Client: The target is an alpha/beta hydrolase family protein from Actinomycetes, possibly just one domain of it. Its sequence is: MADAVVIPGGRYGPAAGLLAYAGTVPEKRGATAHAHEWSTTPPPLHSQEIEAWVRDQVSPVLDGLGGPALLIGKSLGSNAARVAADRGLPAVWLTPLLHCPWIVEALGRATAPCLLVGGTADKHWDSATARRLSPYVVEIPTADHGMFVPGPLTDSIAVLARIVVAVEEFLDEIQWP

The starting design is a 79-residue minibinder: SMMDLFLKVAQGPKLLAMLLRFILEFNHNKFEKSGGKITVDEITEMTIDDIVKVAKAAGVEVSDENKNKMRKRFKKVFQ

Predicted complex (target, then binder):
């Protein structure tokens, strides 16, 4: 049995539109998507304890699983990159915090493939860093930290669709599960 | 188009809720970036209009009752 653990950011929880749609990809493959909800208020984004806190939230979920696992994390949730690296798990990181040195270090230790998705207007994104960390990068011009682009709603829906396709193609490429 | 196909597959309660959440987030982001140039009432009506357009593309009519429920809820979100 395959499982995906969906790790939220600090604002909208696992029901955030982008994250929820990304979680449908493993579900279509027969996996169970575990939409994690933080049990307490997350520490500040730049706090020294946030990585360990995220680990303590996510590790028990993973310990309960018996087969292939995929991590899908957004923003703050990219603090789970070390958990993925330590456990050899493939991952999808949406709007990862690429200016956090401990996250970059954890991503650099990954032994399983990861997909990095970000926008050029997202202050947390760094194109050069992303490309050094993974061969699987989707960078959307003008997209911000929510992966929204200027202009009408339909342009941002098109970006959403492109990201879902990118997740599908990534999982096909790595033959997941 | 890819957009038209995407909107049609958002039928069903779960997928519709996910798309409506995405639309609310889109307009919340626009509201915040406006620096006060968009009022709560304006962004509320823009959000309802977006939802109505998407629902219509999916073959769903949004009742006046549901519009009023959304208006009340979204005004709280944007305050």
């Amino acid at each position: 049995m395959a499982d995906a653990v969906v790790i939220p950011g600090g604002r909208y929880g696992p029901a955030a539109g982008l994250l929820a749609y990304a979680g449908t990809v493993p579900e279509k493959r027969g996996a169970t998507a575990h939409a994690h909800e933080w049990s307490t208020t997350p520490p500040p984004l730049h706090s020294q304890e946030i990585e360990a806190w995220v680990r303590d939230q996510v590790s028990p979920v993973l310990d309960g699983l018996g087969g292939p696992a995929l991590l899908i994390g957004k923003s703050l949730g990219s603090n789970a990159a070390r958990v993925a690296a330590d456990r050899g798990l493939p991952a999808v990181w949406l709007t990862p915090l690429l200016h956090c040195p401990w996250i970059v270090e954890a991503l650099g230790r990954a032994t399983a493939p990861c997909l990095l998705v970000g926008g050029t207007a997202d202050k947390h994104w760094d194109s050069a860093t992303a490309r050094r960390l993974s061969p699987y990068v989707v960078e959307i011009p003008t997209a911000d930290h929510g992966m929204f682009v200027p202009g009408p709603l339909t342009d941002s829906i098109a970006v959403l669709a492109r990201i879902v396709v990118a997740v599908e193609e990534f999982l096909d490429e790595i033959q997941w599960p | 188009s890819m957009m038209d196909l995407f909107l049609k597959v958002a039928q069903g309660p779960k997928l519709l809720a996910m798309l409506l959440r995405f639309i609310l987030e889109f307009n919340h982001n626009k509201f915040e970036k406006s620096g006060g140039k968009i009022t709560v009432d304006e962004i509320t009506e823009m959000t309802i209009d977006d939802i109505v357009k998407v629902a219509k593309a999916a073959g769903v009519e949004v009742s006046d009752e549901n519009k009023n429920k959304m208006r009340k809820r979204f005004k709280k979100v944007f305050q």

What is the site like?

Consultant: Helices of the target supply a largely nonpolar surface that includes Ala20, Tyr21, Leu153, Ile157 and Leu160. Adjoining loops add Tyr12, Ala16 and Phe148, and the charged Arg11, Glu27 and Asp144 also border the site. The binder meets it mainly with its second helix. All structures and rankings here are computed, and no experiment supports them.

Client: The starting design is our baseline. What does L15K, in the binder's second helix, do?

Consultant: Predicted affinity is about the same, so the baseline stays. Leu15 hydrogen-bonds through its backbone to the target's Tyr21. Lysine keeps that bond and also rests against the tyrosine, with no evident benefit.

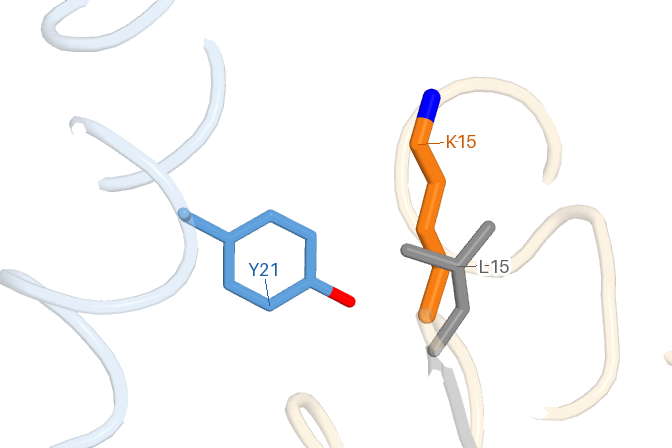
L15K beside the target's Tyr21, with the old side chain in gray, the new one in orange and the target in blue. The close-ups each come from a single predicted structure, whose polar contacts are dashed; the discussion ignores those that don't recur across predictions.

Client: What about E25L, further along that helix?

Consultant: It ranks lower. Glu25 lies against the target's Tyr12, Ala16 and Phe148 and hydrogen-bonds to the backbone of Gly17. Leucine keeps Tyr12 and Ala16 but loses Phe148 and the bond, which a hydrocarbon side chain cannot make. The binder's Phe22 picks up Gly17 and Leu153, apparently too little to compensate.

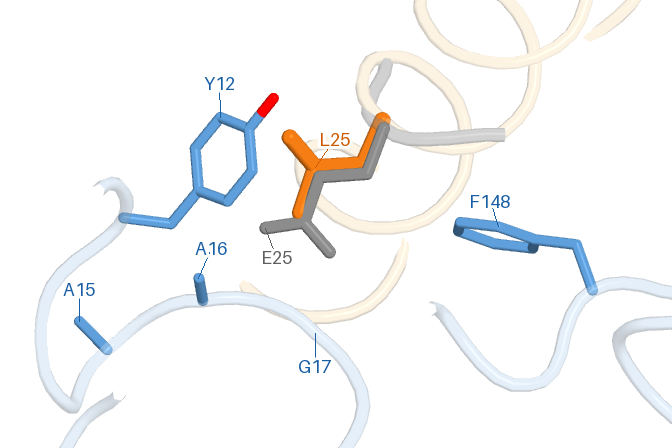
E25L with the target's Tyr12, Ala16, Gly17 and Phe148.

Client: And F26M, next door?

Consultant: The modelled interaction gets much weaker. Phe26 sits against the target's Phe148, Leu153 and Ser156, while methionine misses Ser156. The binder's Phe22 also loses Ile157, and its Arg21 moves a backbone hydrogen bond from the target's Tyr12 to Ala15. A flexible chain probably fills this space less well than a flat ring.

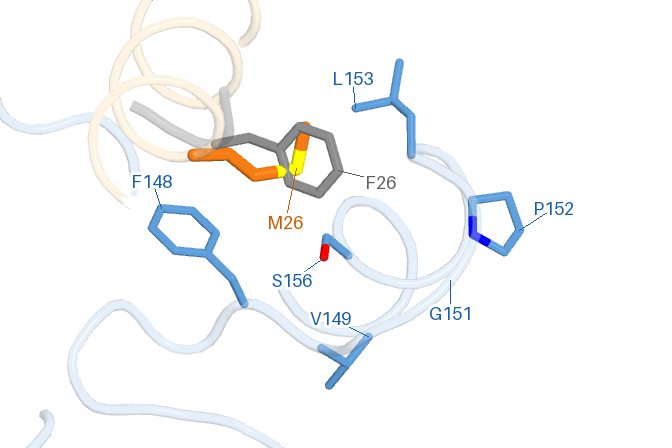
F26M among the target's Phe148, Leu153 and Ser156.

Client: How does I23Y fare in the same helix?

Consultant: Predicted affinity is far lower. Ile23 touches the target's Leu153, and tyrosine reaches Ile157 as well. The binder's Phe22 gains Gly17, while its Arg21 loses the bond to Tyr12. The contacts hardly explain so large a drop, though a bulky ring with a polar tip may sit awkwardly here.

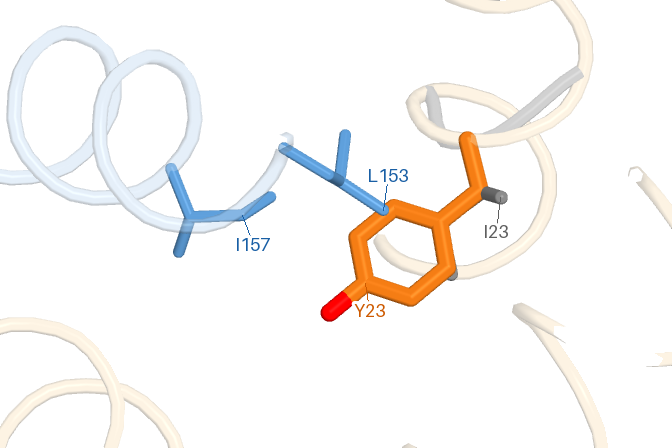
I23Y next to the target's Leu153 and Ile157.

Client: The next step is M3F, in the first helix.

Consultant: The ranking is essentially unchanged. Met3 only grazes the target's Thr154, whereas phenylalanine settles against both Thr154 and Ile157. The binder's Arg21 loses its bond to Tyr12. The added nonpolar contact brings no net gain, and the mutation is not kept.

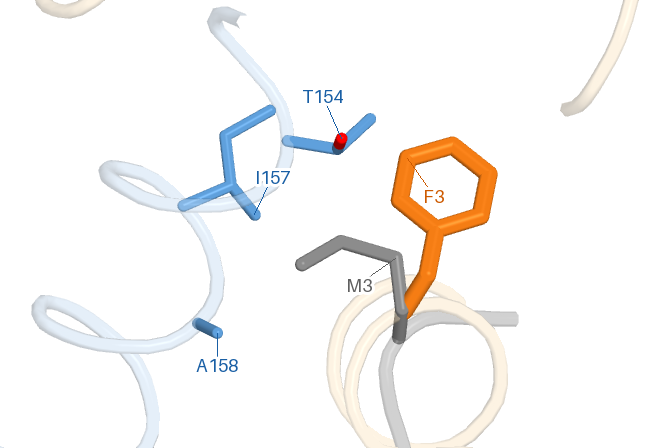
M3F near the target's Thr154 and Ile157.

Client: Back in the second helix, what happens with F22V?

Consultant: It is expected to reduce affinity. Phe22 spans the target's Phe148, Ser156, Ile157 and Leu160. Of those, valine retains only Leu160, and it touches Gly17 and Tyr21 instead. It is probably too short to bridge this hydrophobic patch.

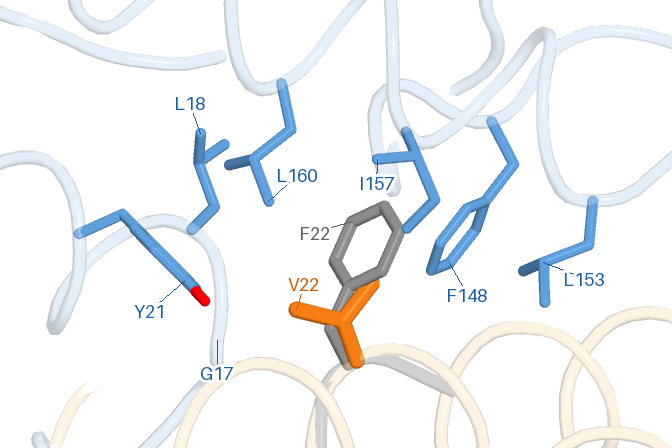
F22V with the target's Gly17, Tyr21, Phe148, Ile157 and Leu160.

Client: And M18I, a turn earlier?

Consultant: The modelled interaction holds steady, so methionine stays. Met18 covers the target's Ala20, Tyr21 and Thr24. Isoleucine trades Thr24 for Gly17, and the binder's Phe6 gains Thr154. Either nonpolar shape seems acceptable here.

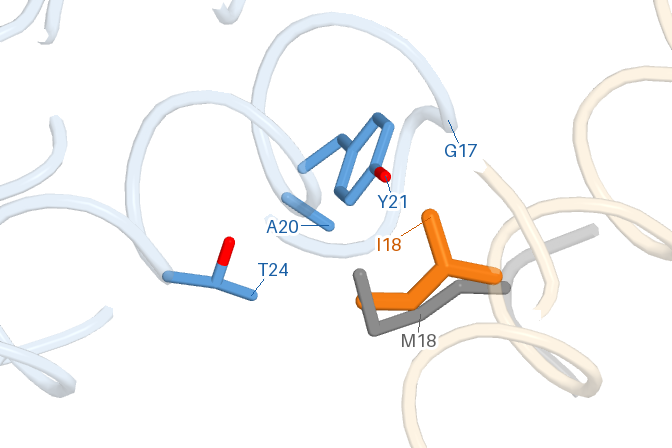
M18I alongside the target's Gly17, Ala20, Tyr21 and Thr24.

Client: What does F22H give?

Consultant: This design ranks lower. Histidine keeps the target's Phe148 and Leu160 and adds Gly17 and Leu18, but gives up Ser156 and Ile157. Together with the valine result, that suggests the position needs both size and hydrophobicity, which a smaller, polar ring does not provide.

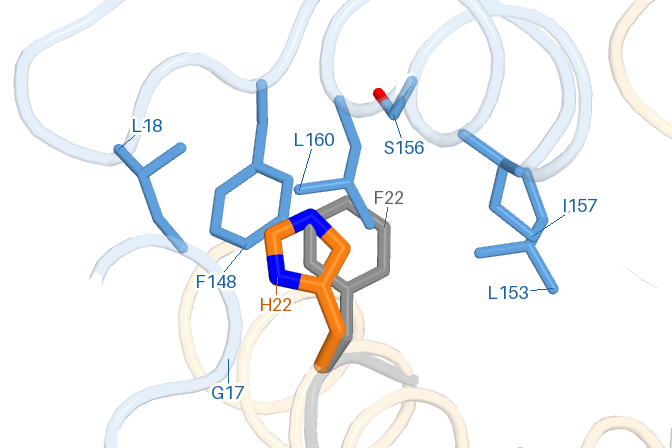
F22H amid the target's Gly17, Leu18, Phe148, Ser156, Ile157 and Leu160.

Client: What about K8E, in the first helix?

Consultant: Predicted affinity is higher, and this becomes the baseline. Neither lysine nor glutamate makes a lasting contact with the target, although the binder's Arg21 gains a hydrogen bond to the backbone of the target's Ala15. Reversing the charge might influence the binder's own fold or pose, but the contacts leave the cause open.

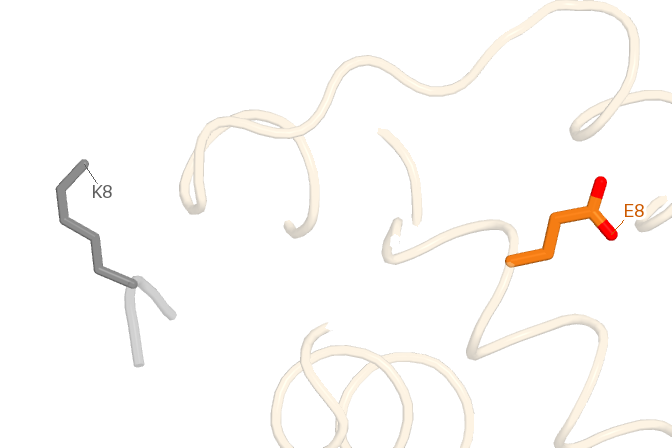
K8E, with the old binder laid onto the new pose and no target residue close enough to be drawn.

Client: With Glu8 in place, how does F26L do?

Consultant: It ranks far lower. Leucine holds on to the target's Phe148 but loses Leu153 and Ser156. As with methionine, being hydrophobic is not enough, so the breadth of the phenylalanine ring is likely what matters.

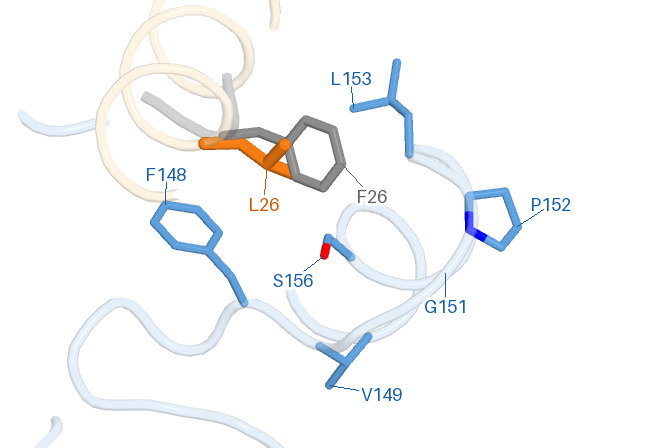
F26L with the target's Phe148, Leu153 and Ser156.

Client: And L15Y?

Consultant: The modelled interaction gets weaker. In this baseline, Leu15 both leans on the target's Tyr21 and bonds to it through the backbone. Tyrosine loses these contacts and touches Thr24 instead. The binder's Lys14 gains a salt bridge to Glu27, while its Arg21 loses the bond to Ala15. Lysine preserves the link to Tyr21 and is tolerated, so losing that link may be the cost.

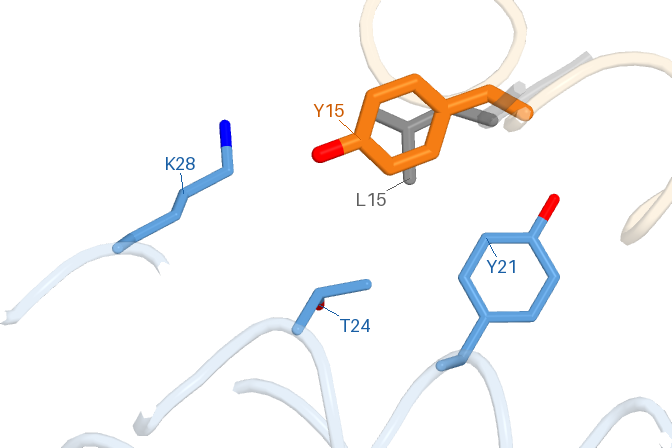
L15Y near the target's Tyr21 and Thr24.

Client: What comes of H28Y, later in the second helix?

Consultant: There is no appreciable change in predicted affinity, and the baseline stands. His28 hydrogen-bonds to the target's Tyr12, whereas the new tyrosine finds no stable partner. That bond seems to contribute little.

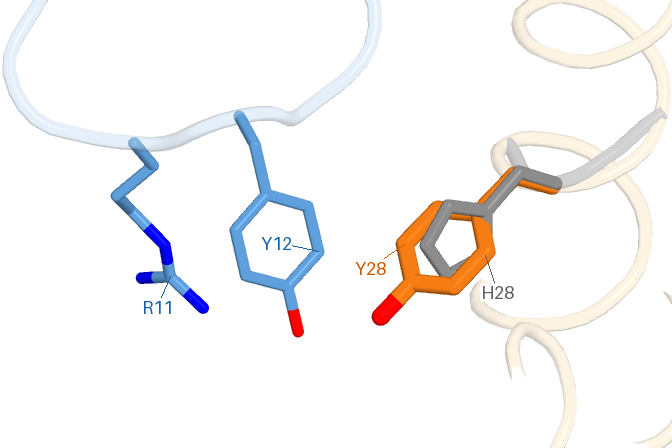
H28Y beside the target's Arg11 and Tyr12.

Client: How about E25Q?

Consultant: It is expected to reduce affinity. Like glutamate, glutamine lies against the target's Tyr12 and Ala16 and bonds to the Gly17 backbone, so the contacts alone do not account for this. A plausible reason is that a charged carboxylate accepts a backbone hydrogen bond more strongly than a neutral amide does.

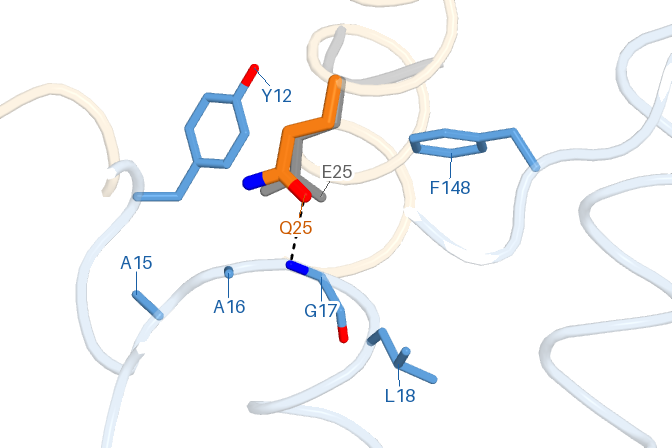
E25Q with the target's Tyr12, Ala16 and Gly17.

Client: And E25K?

Consultant: That ranks far lower. No reliable binding pose emerges, so the lysine's contacts cannot be described. With leucine and glutamine also falling short, the inference is that this spot by the target's Gly17 prefers a negative charge and tolerates a positive one least.

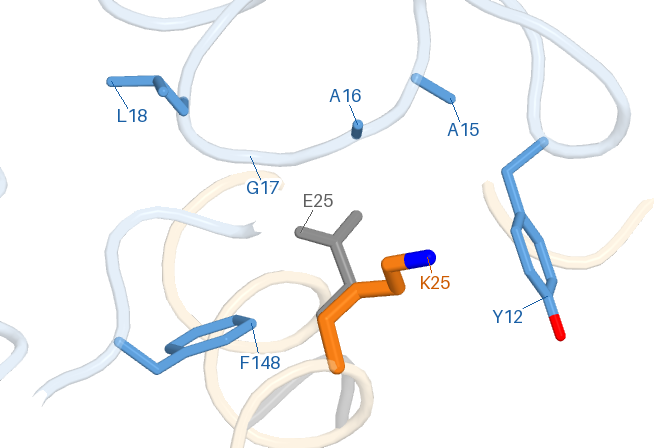
E25K and the target's Tyr12, Ala16 and Gly17.

Client: What does L19F do, in the same helix?

Consultant: Predicted affinity is much lower. Leu19 contacts the target's Tyr21 and Ile157 and makes a backbone hydrogen bond to Tyr21. Phenylalanine keeps only Ile157. The binder's Leu15 also stops resting on Tyr21, and its Asp50, in the third helix, loses Leu153 as Phe22 gains it. The larger ring seems to unsettle its neighbors.

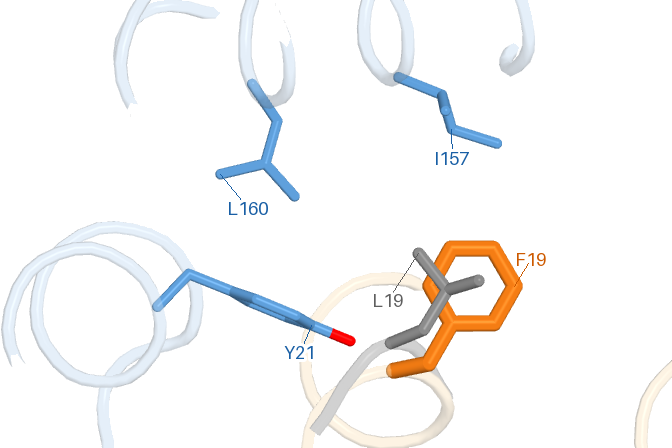
L19F with the target's Tyr21, Ile157 and Leu160.

Client: And R21Q, also in the second helix?

Consultant: It is expected to enhance affinity, and it joins K8E in the baseline. Arg21 touches the target's Ala15 and hydrogen-bonds to the backbones of Tyr12 and Ala15. Glutamine gives these up and nestles against Ala16, while the binder's Lys14 gains a salt bridge to Glu27. A shorter, neutral side chain may be easier to fit against this loop, though the contacts do not establish that.

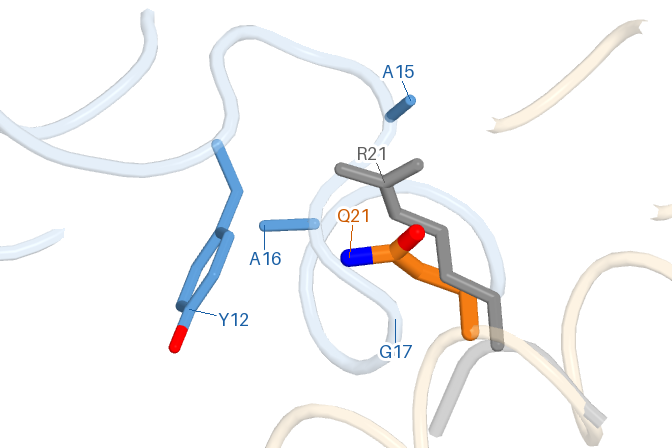
R21Q next to the target's Tyr12, Ala15 and Ala16.

Client: How does L19F fare on this baseline?

Consultant: The modelled interaction gets weaker. Leu19 lies against the target's Tyr21 and Ile157. Phenylalanine keeps Ile157 and makes a backbone hydrogen bond to Tyr21, but no longer packs against that tyrosine. Nor does the binder's Leu15, and its Ile23 and Asp50 both lose Leu153 as Phe22 gains it. The packing is disturbed on both baselines, which suggests the ring is too bulky.

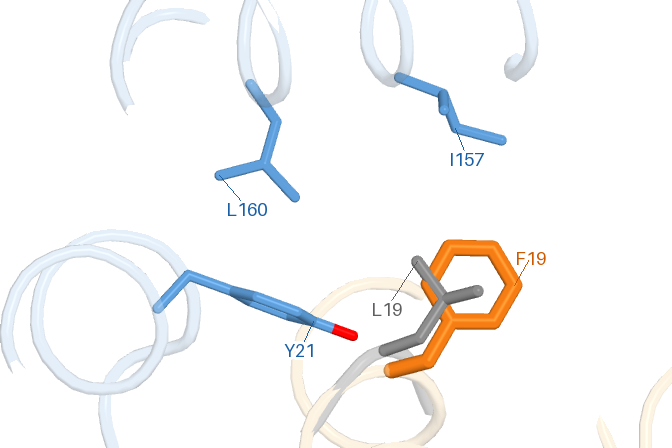
L19F in the Gln21 binder, with the target's Tyr21, Ile157 and Leu160.

Client: Which design is best overall?

Consultant: K8E+R21Q, which ranks far higher than the start and has a confidently predicted interface. Its sequence is: SMMDLFLEVAQGPKLLAMLLQFILEFNHNKFEKSGGKITVDEITEMTIDDIVKVAKAAGVEVSDENKNKMRKRFKKVFQ

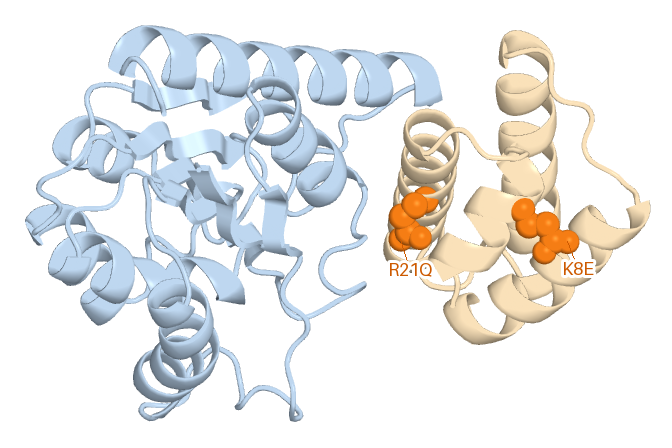
The whole final complex, with the target in pale blue, the binder in pale orange and the side chains changed by K8E+R21Q as orange spheres.

Client: So what does this target want from a binder?

Consultant: The predictions favor a helix with a closely fitted hydrophobic face. Binder positions 22 and 26 do best with phenylalanine, covering the target's Phe148, Leu153, Ser156, Ile157 and Leu160. Beside them, Leu19 and Ile23 outrank the larger aromatics tried, and position 15 accepts leucine or lysine, both of which stay linked to the target's Tyr21.

On the polar side, the models favor glutamate at binder position 25, bonded to the target's Gly17 backbone, and glutamine over arginine at 21. Glutamate at 8 helps for unclear reasons. The binder's Lys14, Glu32 and Lys33 form salt bridges with the target's Glu27, Arg11 and Asp144, but no step tests them directly. Positions 3, 18 and 28 tolerate the mutations tried.

The predictions argue against smaller or more polar replacements for Phe22 and Phe26, against aromatic bulk at 15, 19 or 23, and against removing or, especially, reversing the negative charge at 25.